# Interface edits in a minibinder against chorismate mutase

Target, chorismate mutase from Oxalobacteraceae: MSRLTMQTVASLPQDFPRADLVREVLSNYEMCSELVAQIVAEVRKEQLRSPLISTPEIVEMRLDLARRFGWGCFPGELEWIFRNVVRELGCDMPSSLVP

Starting binder, 76 residues: PPSPAEAIRRARGKYDAFLRELARRKPRLSLDEIERLANEVHAEVSAELRAAGVSRHEQRKVDRQFTINALAVLSQ

A model of the two together, with the target as the first chain:
């Protein structure tokens, strides 16, 4: 499932059960939000171990690995996750996350 | 045949065993070799979860955690 909009949802037949779609979207959001928190914690820990590597560089290295091993993620979820990691850390946005 | 819950436990166990071996061997493996090995275990786990009737949602949860744990191992 890629992207849902209010326009797409509004076009569904009246008798199609929409609650399952909403629950799936909310569940994916919650999972991705938890992953943001986990990755922020791991980046901070790695920064302490490797003080000469910049925070954006650590983030980019993890994103590159995640793109190789991103099982279970829908398209766009990894980018959303890592953009939010960058926002939480308050560091420069790696170029590979810029649209 | 295992239940969905048993298949999930076995899948997590296989991923955990892979990650322990990866941590031990990563200085001697290239990133390409690691990717191939990870894809092999992922293919095996996916087939087992599908055969046990595990929902796509639960399969994604298992795989996301494997991805994050693998990133943690590779960065240490």
């Amino acid at each position: 499932m890629s992207r849902l909009t209010m326009q797409t949802v509004a076009s569904l037949p009246q008798d199609f059960p929409r609650a399952d779609l909403v629950r799936e979207v909310l569940s994916n959001y919650e999972m991705c939000s938890e992953l943001v928190a986990q990755i922020v914690a791991e980046v901070r820990k790695e920064q302490l171990r490797s003080p000469l590597i910049s925070t954006p560089e650590i983030v980019e290295m993890r994103l590159d690995l995640a793109r190789r091993f991103g099982w279970g993620c829908f398209p766009g979820e990894l980018e959303w996750i890592f953009r939010n990691v960058v926002r939480e850390l308050g560091c420069d946005m790696p170029s590979s996350l810029v649209p | 045949p295992p239940s969905p819950a048993e298949a999930i436990r076995r899948a997590r166990g296989k991923y955990d065993a892979f990650l322990r071996e990866l941590a031990r061997r990563k200085p001697r493996l290239s990133l390409d070799e690691i990717e191939r090995l990870a894809n092999e275990v992922h293919a095996e786990v996916s087939a087992e979860l599908r055969a046990a009737g595990v929902s796509r949602h639960e399969q994604r949860k298992v795989d996301r955690q494997f991805t994050i744990n693998a990133l943690a191992v590779l960065s240490q």

The largely helical target site combined nonpolar residues (Met31, Leu35, Leu65 and Phe69) with a loop bearing Trp71, Gly72 and Phe74, alongside charged residues such as Arg68 and Glu77. The binder engaged it through helices 2 and 3. All structures and binding outcomes were computed, not measured in the laboratory. Each trial edited the best design so far, called the reference.

## Trial 1. Q76E

Q76E had no predicted effect on binding. The binder's terminal residue only grazed target Arg49, as either glutamine or glutamate, so the added charge formed no salt bridge. Binder Leu31 and Ala38 lost some packing at no evident cost. The edit was not kept.

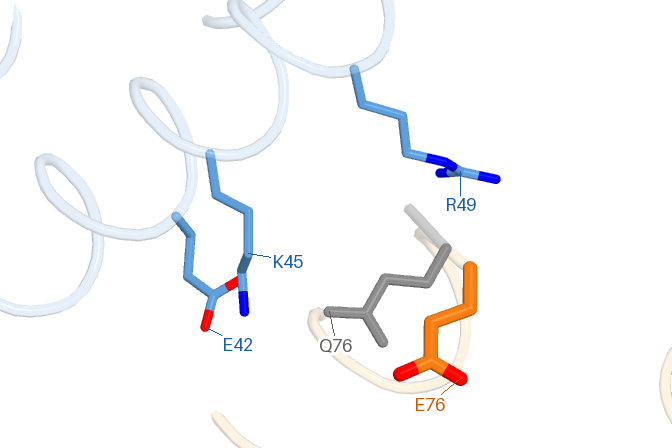
Q76E, with the old side chain gray, the new one orange, and target Glu42, Lys45 and Arg49 blue. These views use one predicted model apiece and draw its polar contacts as dashes; the discussion ignores those that don't recur across predictions.

## Trial 2. E35Q

Compared with the reference, the binder carrying E35Q showed no change in predicted affinity. On helix 2, Gln35 replaced a salt bridge to target Arg68 with a hydrogen bond and still rested against target Phe69. A neutral polar group apparently sufficed. The reference stood.

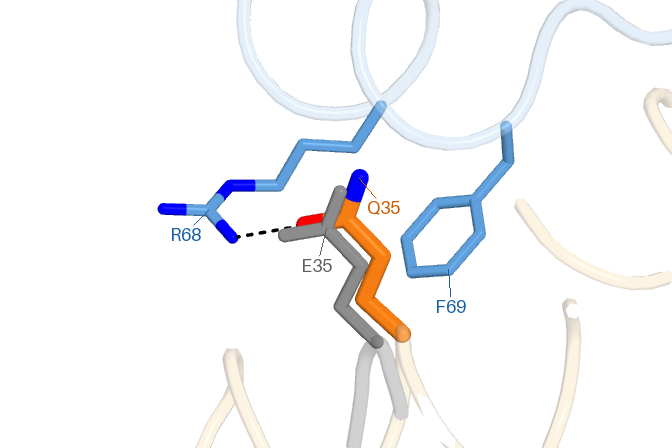
E35Q beside target Arg68 and Phe69.

## Trial 3. R60E/D63H/S75D

Per the model, R60E/D63H/S75D probably impaired recognition severely. On helix 3, Arg60 had contacted target Gly72 and Phe74, Asp63 had contacted target Trp71, and Ser75 had hydrogen-bonded to target Arg62. The variant could not be placed reliably on the target, so neither a contact nor a single edit could be blamed. It was discarded.

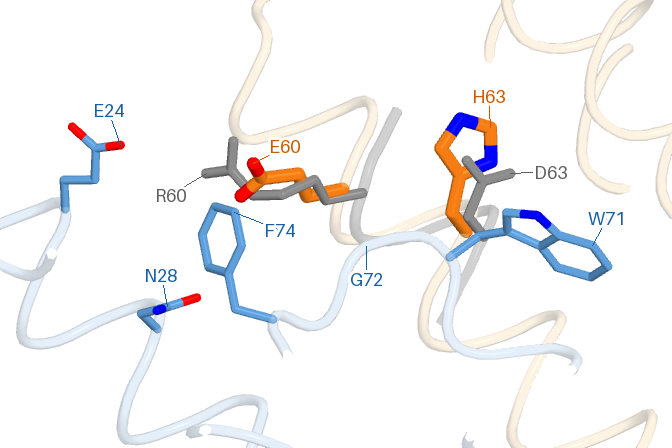
R60E/D63H with target Trp71, Gly72 and Phe74.

## Trial 4. S75H

For predicted binding, S75H was neutral. At the end of helix 3, histidine exchanged serine's hydrogen bond to target Arg62 for packing against target Met61, Arg62 and Leu65. The broader contact may have offset the lost bond. Ser75 was retained.

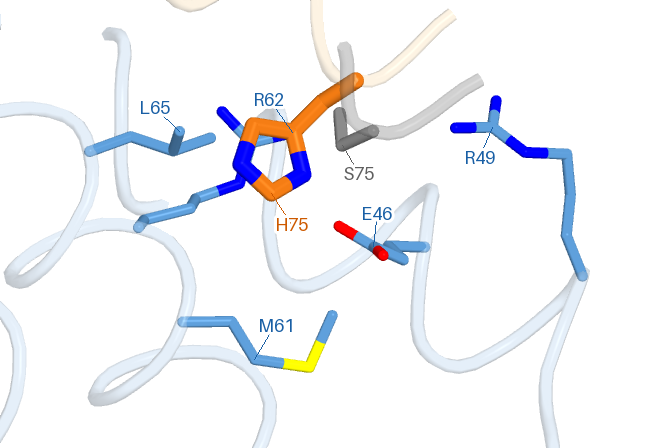
S75H near target Met61, Arg62 and Leu65.

## Trial 5. H42L/R60L/L74F

H42L/R60L/L74F had no net effect on computed binding. Leu42 on helix 2 lost histidine's hydrogen bond to target Trp71 but still lay against it. On helix 3, Leu60 kept contact with target Gly72 and Phe74, and binder Phe74 with target Leu65 and Phe69. Preserved packing may explain the tolerance. None of the edits was kept.

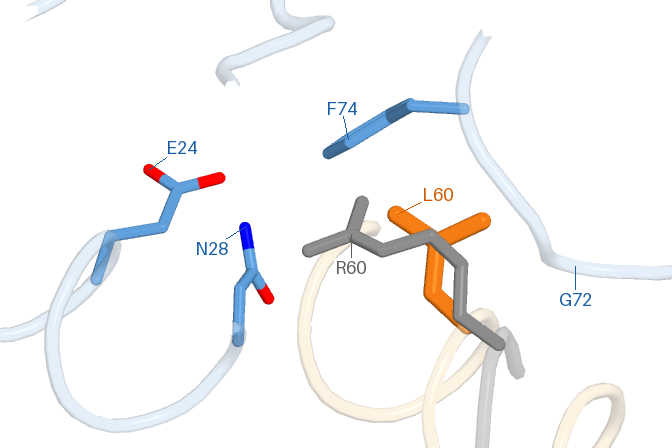
R60L beside target Gly72 and Phe74.

## Trial 6. R64H

Relative to the reference, the binder carrying R64H showed a large gain in predicted affinity. Like arginine, this helix 3 histidine packed against target Met31, Leu35 and Gly72 and hydrogen-bonded to the Gly72 backbone, but it lacked the salt bridge to target Glu77. Binder Arg60 traded its Gly72 contact for packing against target Met31 and a hydrogen bond to target Asn28. A compact, mostly uncharged ring may suit this partly nonpolar surface better than a long cation. The variant became the reference.

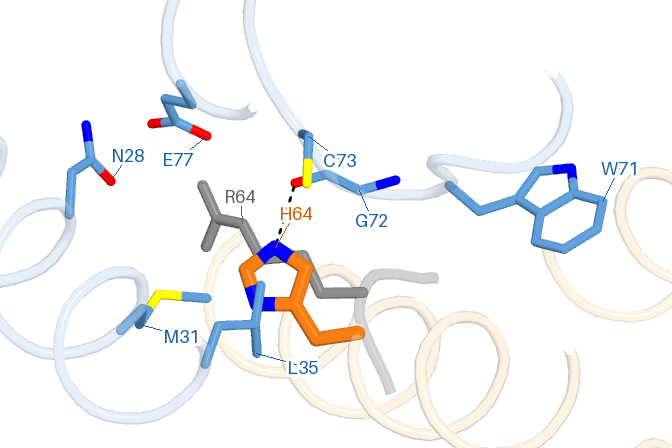
R64H among target Met31, Leu35, Gly72 and Glu77.

## Trial 7. A70V

According to the model, A70V probably enhanced recognition. Ala70 on helix 3 had scarcely reached target Trp71, whereas valine met both that ring and target Phe69. Binder Ala38 and Leu71 also gained contact with Phe69. The two extra methyl groups plausibly filled space beside the aromatic pair. The edit was carried forward.

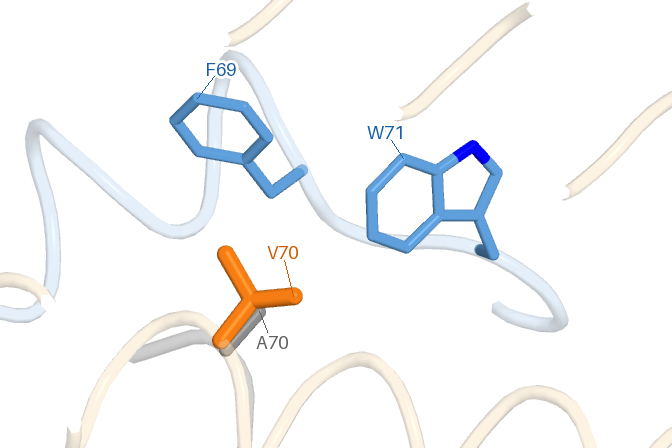
A70V with target Phe69 and Trp71.

## Trial 8. Q65T/A72W/S75W

For modelled binding, Q65T/A72W/S75W was strongly detrimental. All three helix 3 positions had made only marginal contact. Thr65 found no stable partner, Trp72 met target Glu42, and Trp75 met target Ile39 and Arg62, while binder His57, Arg60 and Asp63 lost packing. The bulky rings may have shifted the helix, although no edit was tested alone. The set was rejected.

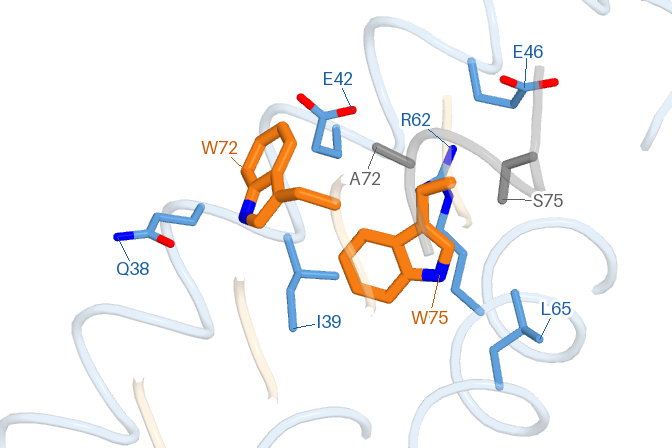
A72W/S75W near target Ile39, Glu42 and Arg62.

## Trial 9. K61V

K61V made no difference to predicted binding. Valine contacted target Met31 from helix 3 as lysine had, suggesting that this contact needed hydrocarbon rather than charge. Other contacts along the helix were both gained and lost. The reference was unchanged.

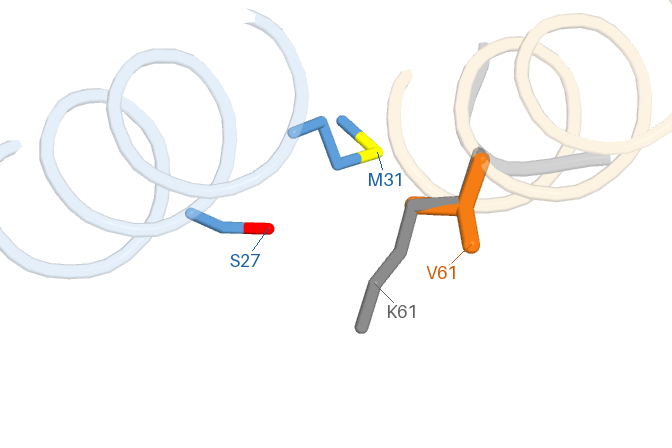
K61V beside target Ser27 and Met31, with the old binder overlaid on the new pose.

## Trial 10. L74V

Against the reference, the binder carrying L74V lost predicted affinity. Leu74, late in helix 3, had spanned target Leu65 and Phe69, but valine reached only Leu65. Binder Ala38 also parted from Phe69. The shorter side chain probably left that ring less well covered, and leucine was retained.

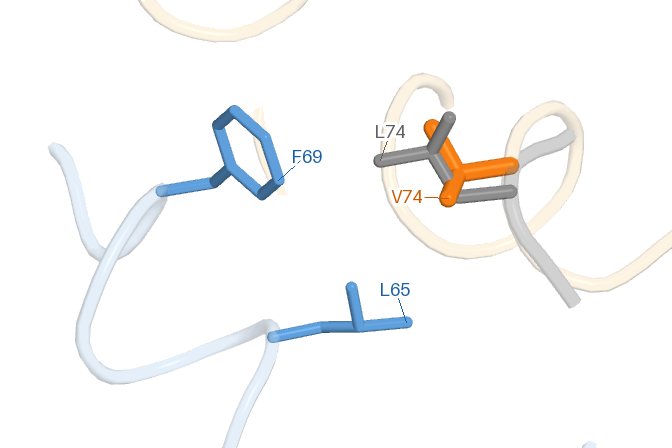
L74V with target Leu65 and Phe69.

## Trial 11. Q65R

Per the model, Q65R probably left recognition intact. Gln65 on helix 3 had only brushed target Gln38, whereas arginine formed a salt bridge with target Glu34. Losses elsewhere, including the hydrogen bond from binder His57 to target Ser27, may have cancelled any benefit. The edit was not adopted.

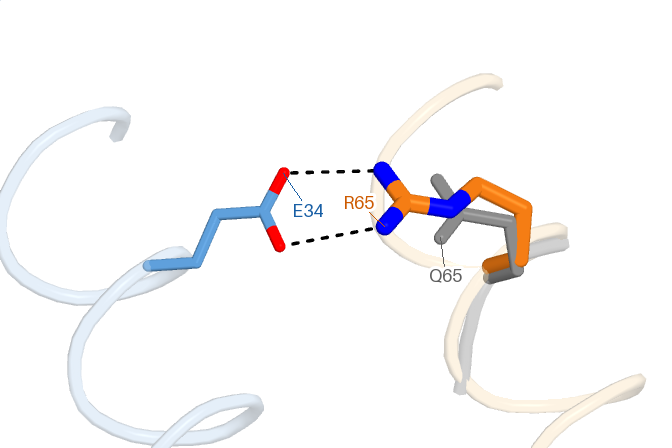
Q65R and target Glu34, with the old binder overlaid on the new pose.

## Trial 12. D32K/F66K/L71V

For predicted binding, D32K/F66K/L71V was highly detrimental. On helix 2, Lys32 lost aspartate's salt bridge to target Arg68. On helix 3, Lys66 stayed against target Trp71 and hydrogen-bonded to the target Phe69 backbone, while Val71 kept target Leu65 and Ala66 but exchanged Phe69 for Arg62. Charge repulsion and poorer coverage of the aromatic rings were plausible causes that could not be separated. The variant was dropped.

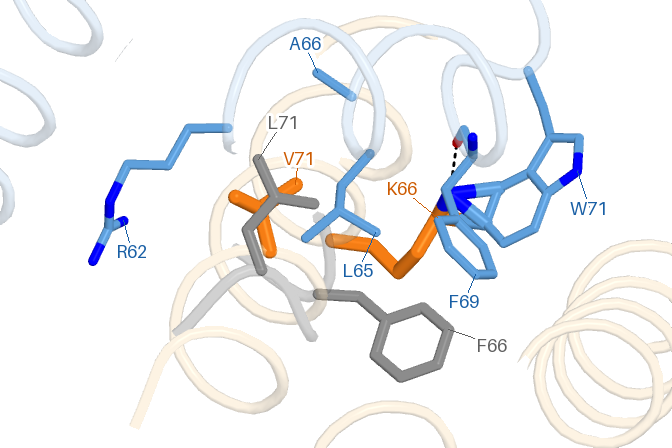
F66K/L71V among target Arg62, Leu65, Phe69 and Trp71.

## Trial 13. Q76D

Q76D had no effect on computed binding. The binder's terminal glutamine had lacked a stable partner, and aspartate formed a salt bridge with target Arg49. An ion pair at a probably mobile chain end may contribute little. The reference stood.

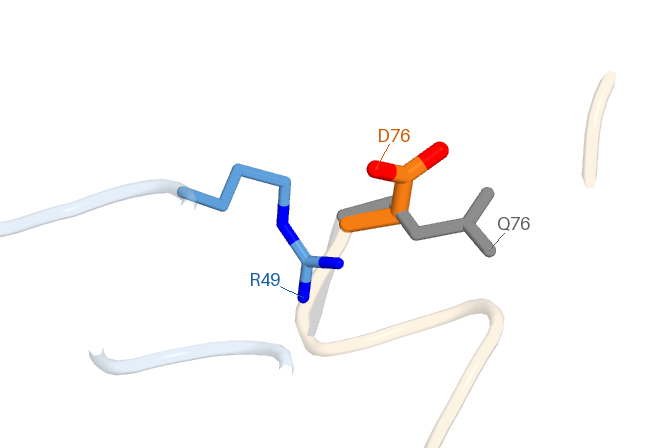
Q76D beside target Arg49.

## Trial 14. K61V/I68R/Q76D

Compared with the reference, the binder carrying K61V/I68R/Q76D gained predicted affinity. On helix 3, Ile68 had lain against target Leu35 and Ile39; arginine instead formed a salt bridge with target Glu34 and hydrogen bonds with target Gln38. Binder Val61 still contacted target Met31, and Asp76 only skimmed target Lys45 and Arg49. Because K61V and Q76D had each been neutral alone, I68R was the likeliest contributor. All three were carried forward.

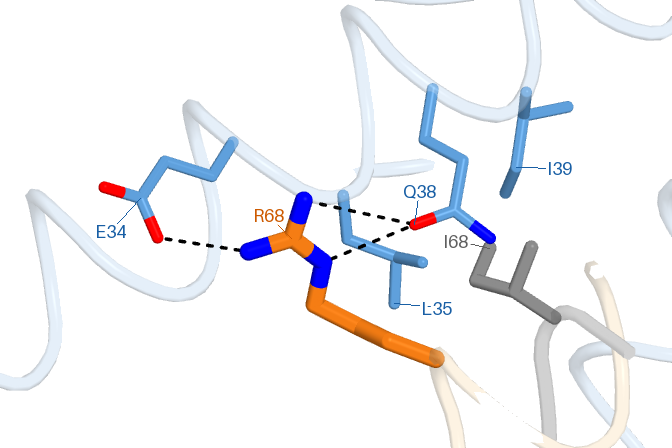
I68R with target Glu34, Leu35, Gln38 and Ile39.

## Trial 15. A72K

In the model, A72K probably left recognition unchanged. Both alanine and lysine made only glancing contact with target Gln38 and Glu42 from helix 3, and no salt bridge formed. The edit was not kept.

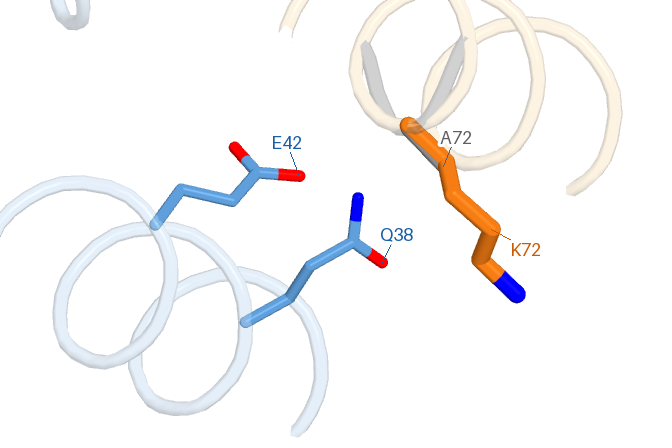
A72K near target Gln38 and Glu42.

## Trial 16. R68I

For predicted binding, the reversion R68I was detrimental. Binder Ile68 touched target Glu34 and kept the backbone hydrogen bond with target Gln38, but lost the salt bridge and side-chain hydrogen bond. Binder His64 and Leu71 also lost some packing. This single edit supported arginine as the source of the gain in trial 14, probably through its polar contacts. Arginine was retained.

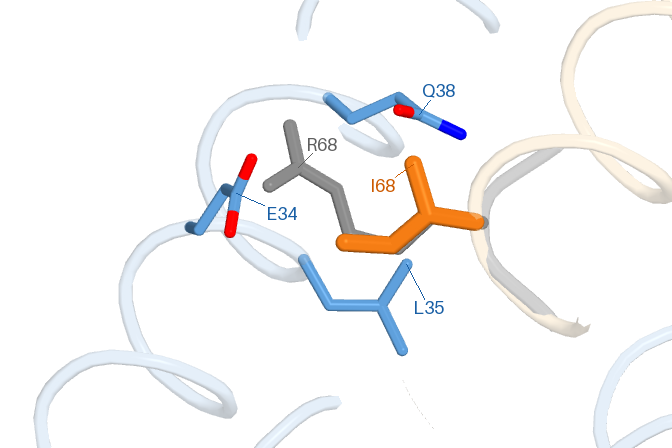
R68I with target Glu34, Leu35 and Gln38.

## Final design

The best design, from trial 14, carried K61V/R64H/I68R/A70V/Q76D. It was predicted to bind far better than the starting binder, with a confidently modelled interface.

Final sequence: PPSPAEAIRRARGKYDAFLRELARRKPRLSLDEIERLANEVHAEVSAELRAAGVSRHEQRVVDHQFTRNVLAVLSD

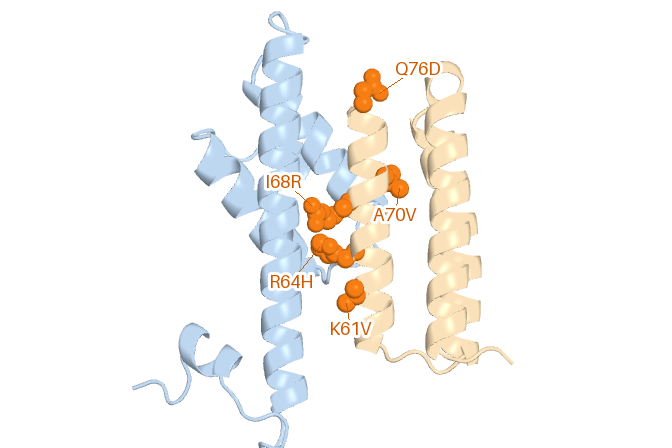
The final complex, with the target pale blue, the binder pale orange and the changed side chains as orange spheres.

## What the predictions favored

The predictions favored close nonpolar coverage of target Leu65, Phe69 and Trp71. On the binder, valine outperformed alanine at position 70, and leucine outperformed valine at 74. Binder Leu31, Ile34, Ala38, Phe66 and Leu71 completed this patch, while Thr67 hydrogen-bonded to the target backbone and Asp32 and Glu35 paired with target Arg68. Elsewhere on helix 3, the preferred residues were a compact histidine at 64, against target Met31 and Leu35, and an arginine at 68, reaching target Glu34 and Gln38.

Adding charge at binder positions 65, 72 or 76 brought no predicted benefit alone. The strongly disfavored combinations included paired tryptophans at 72 and 75, or charge reversal at 32 or 60, although the cost of each individual edit remained unresolved.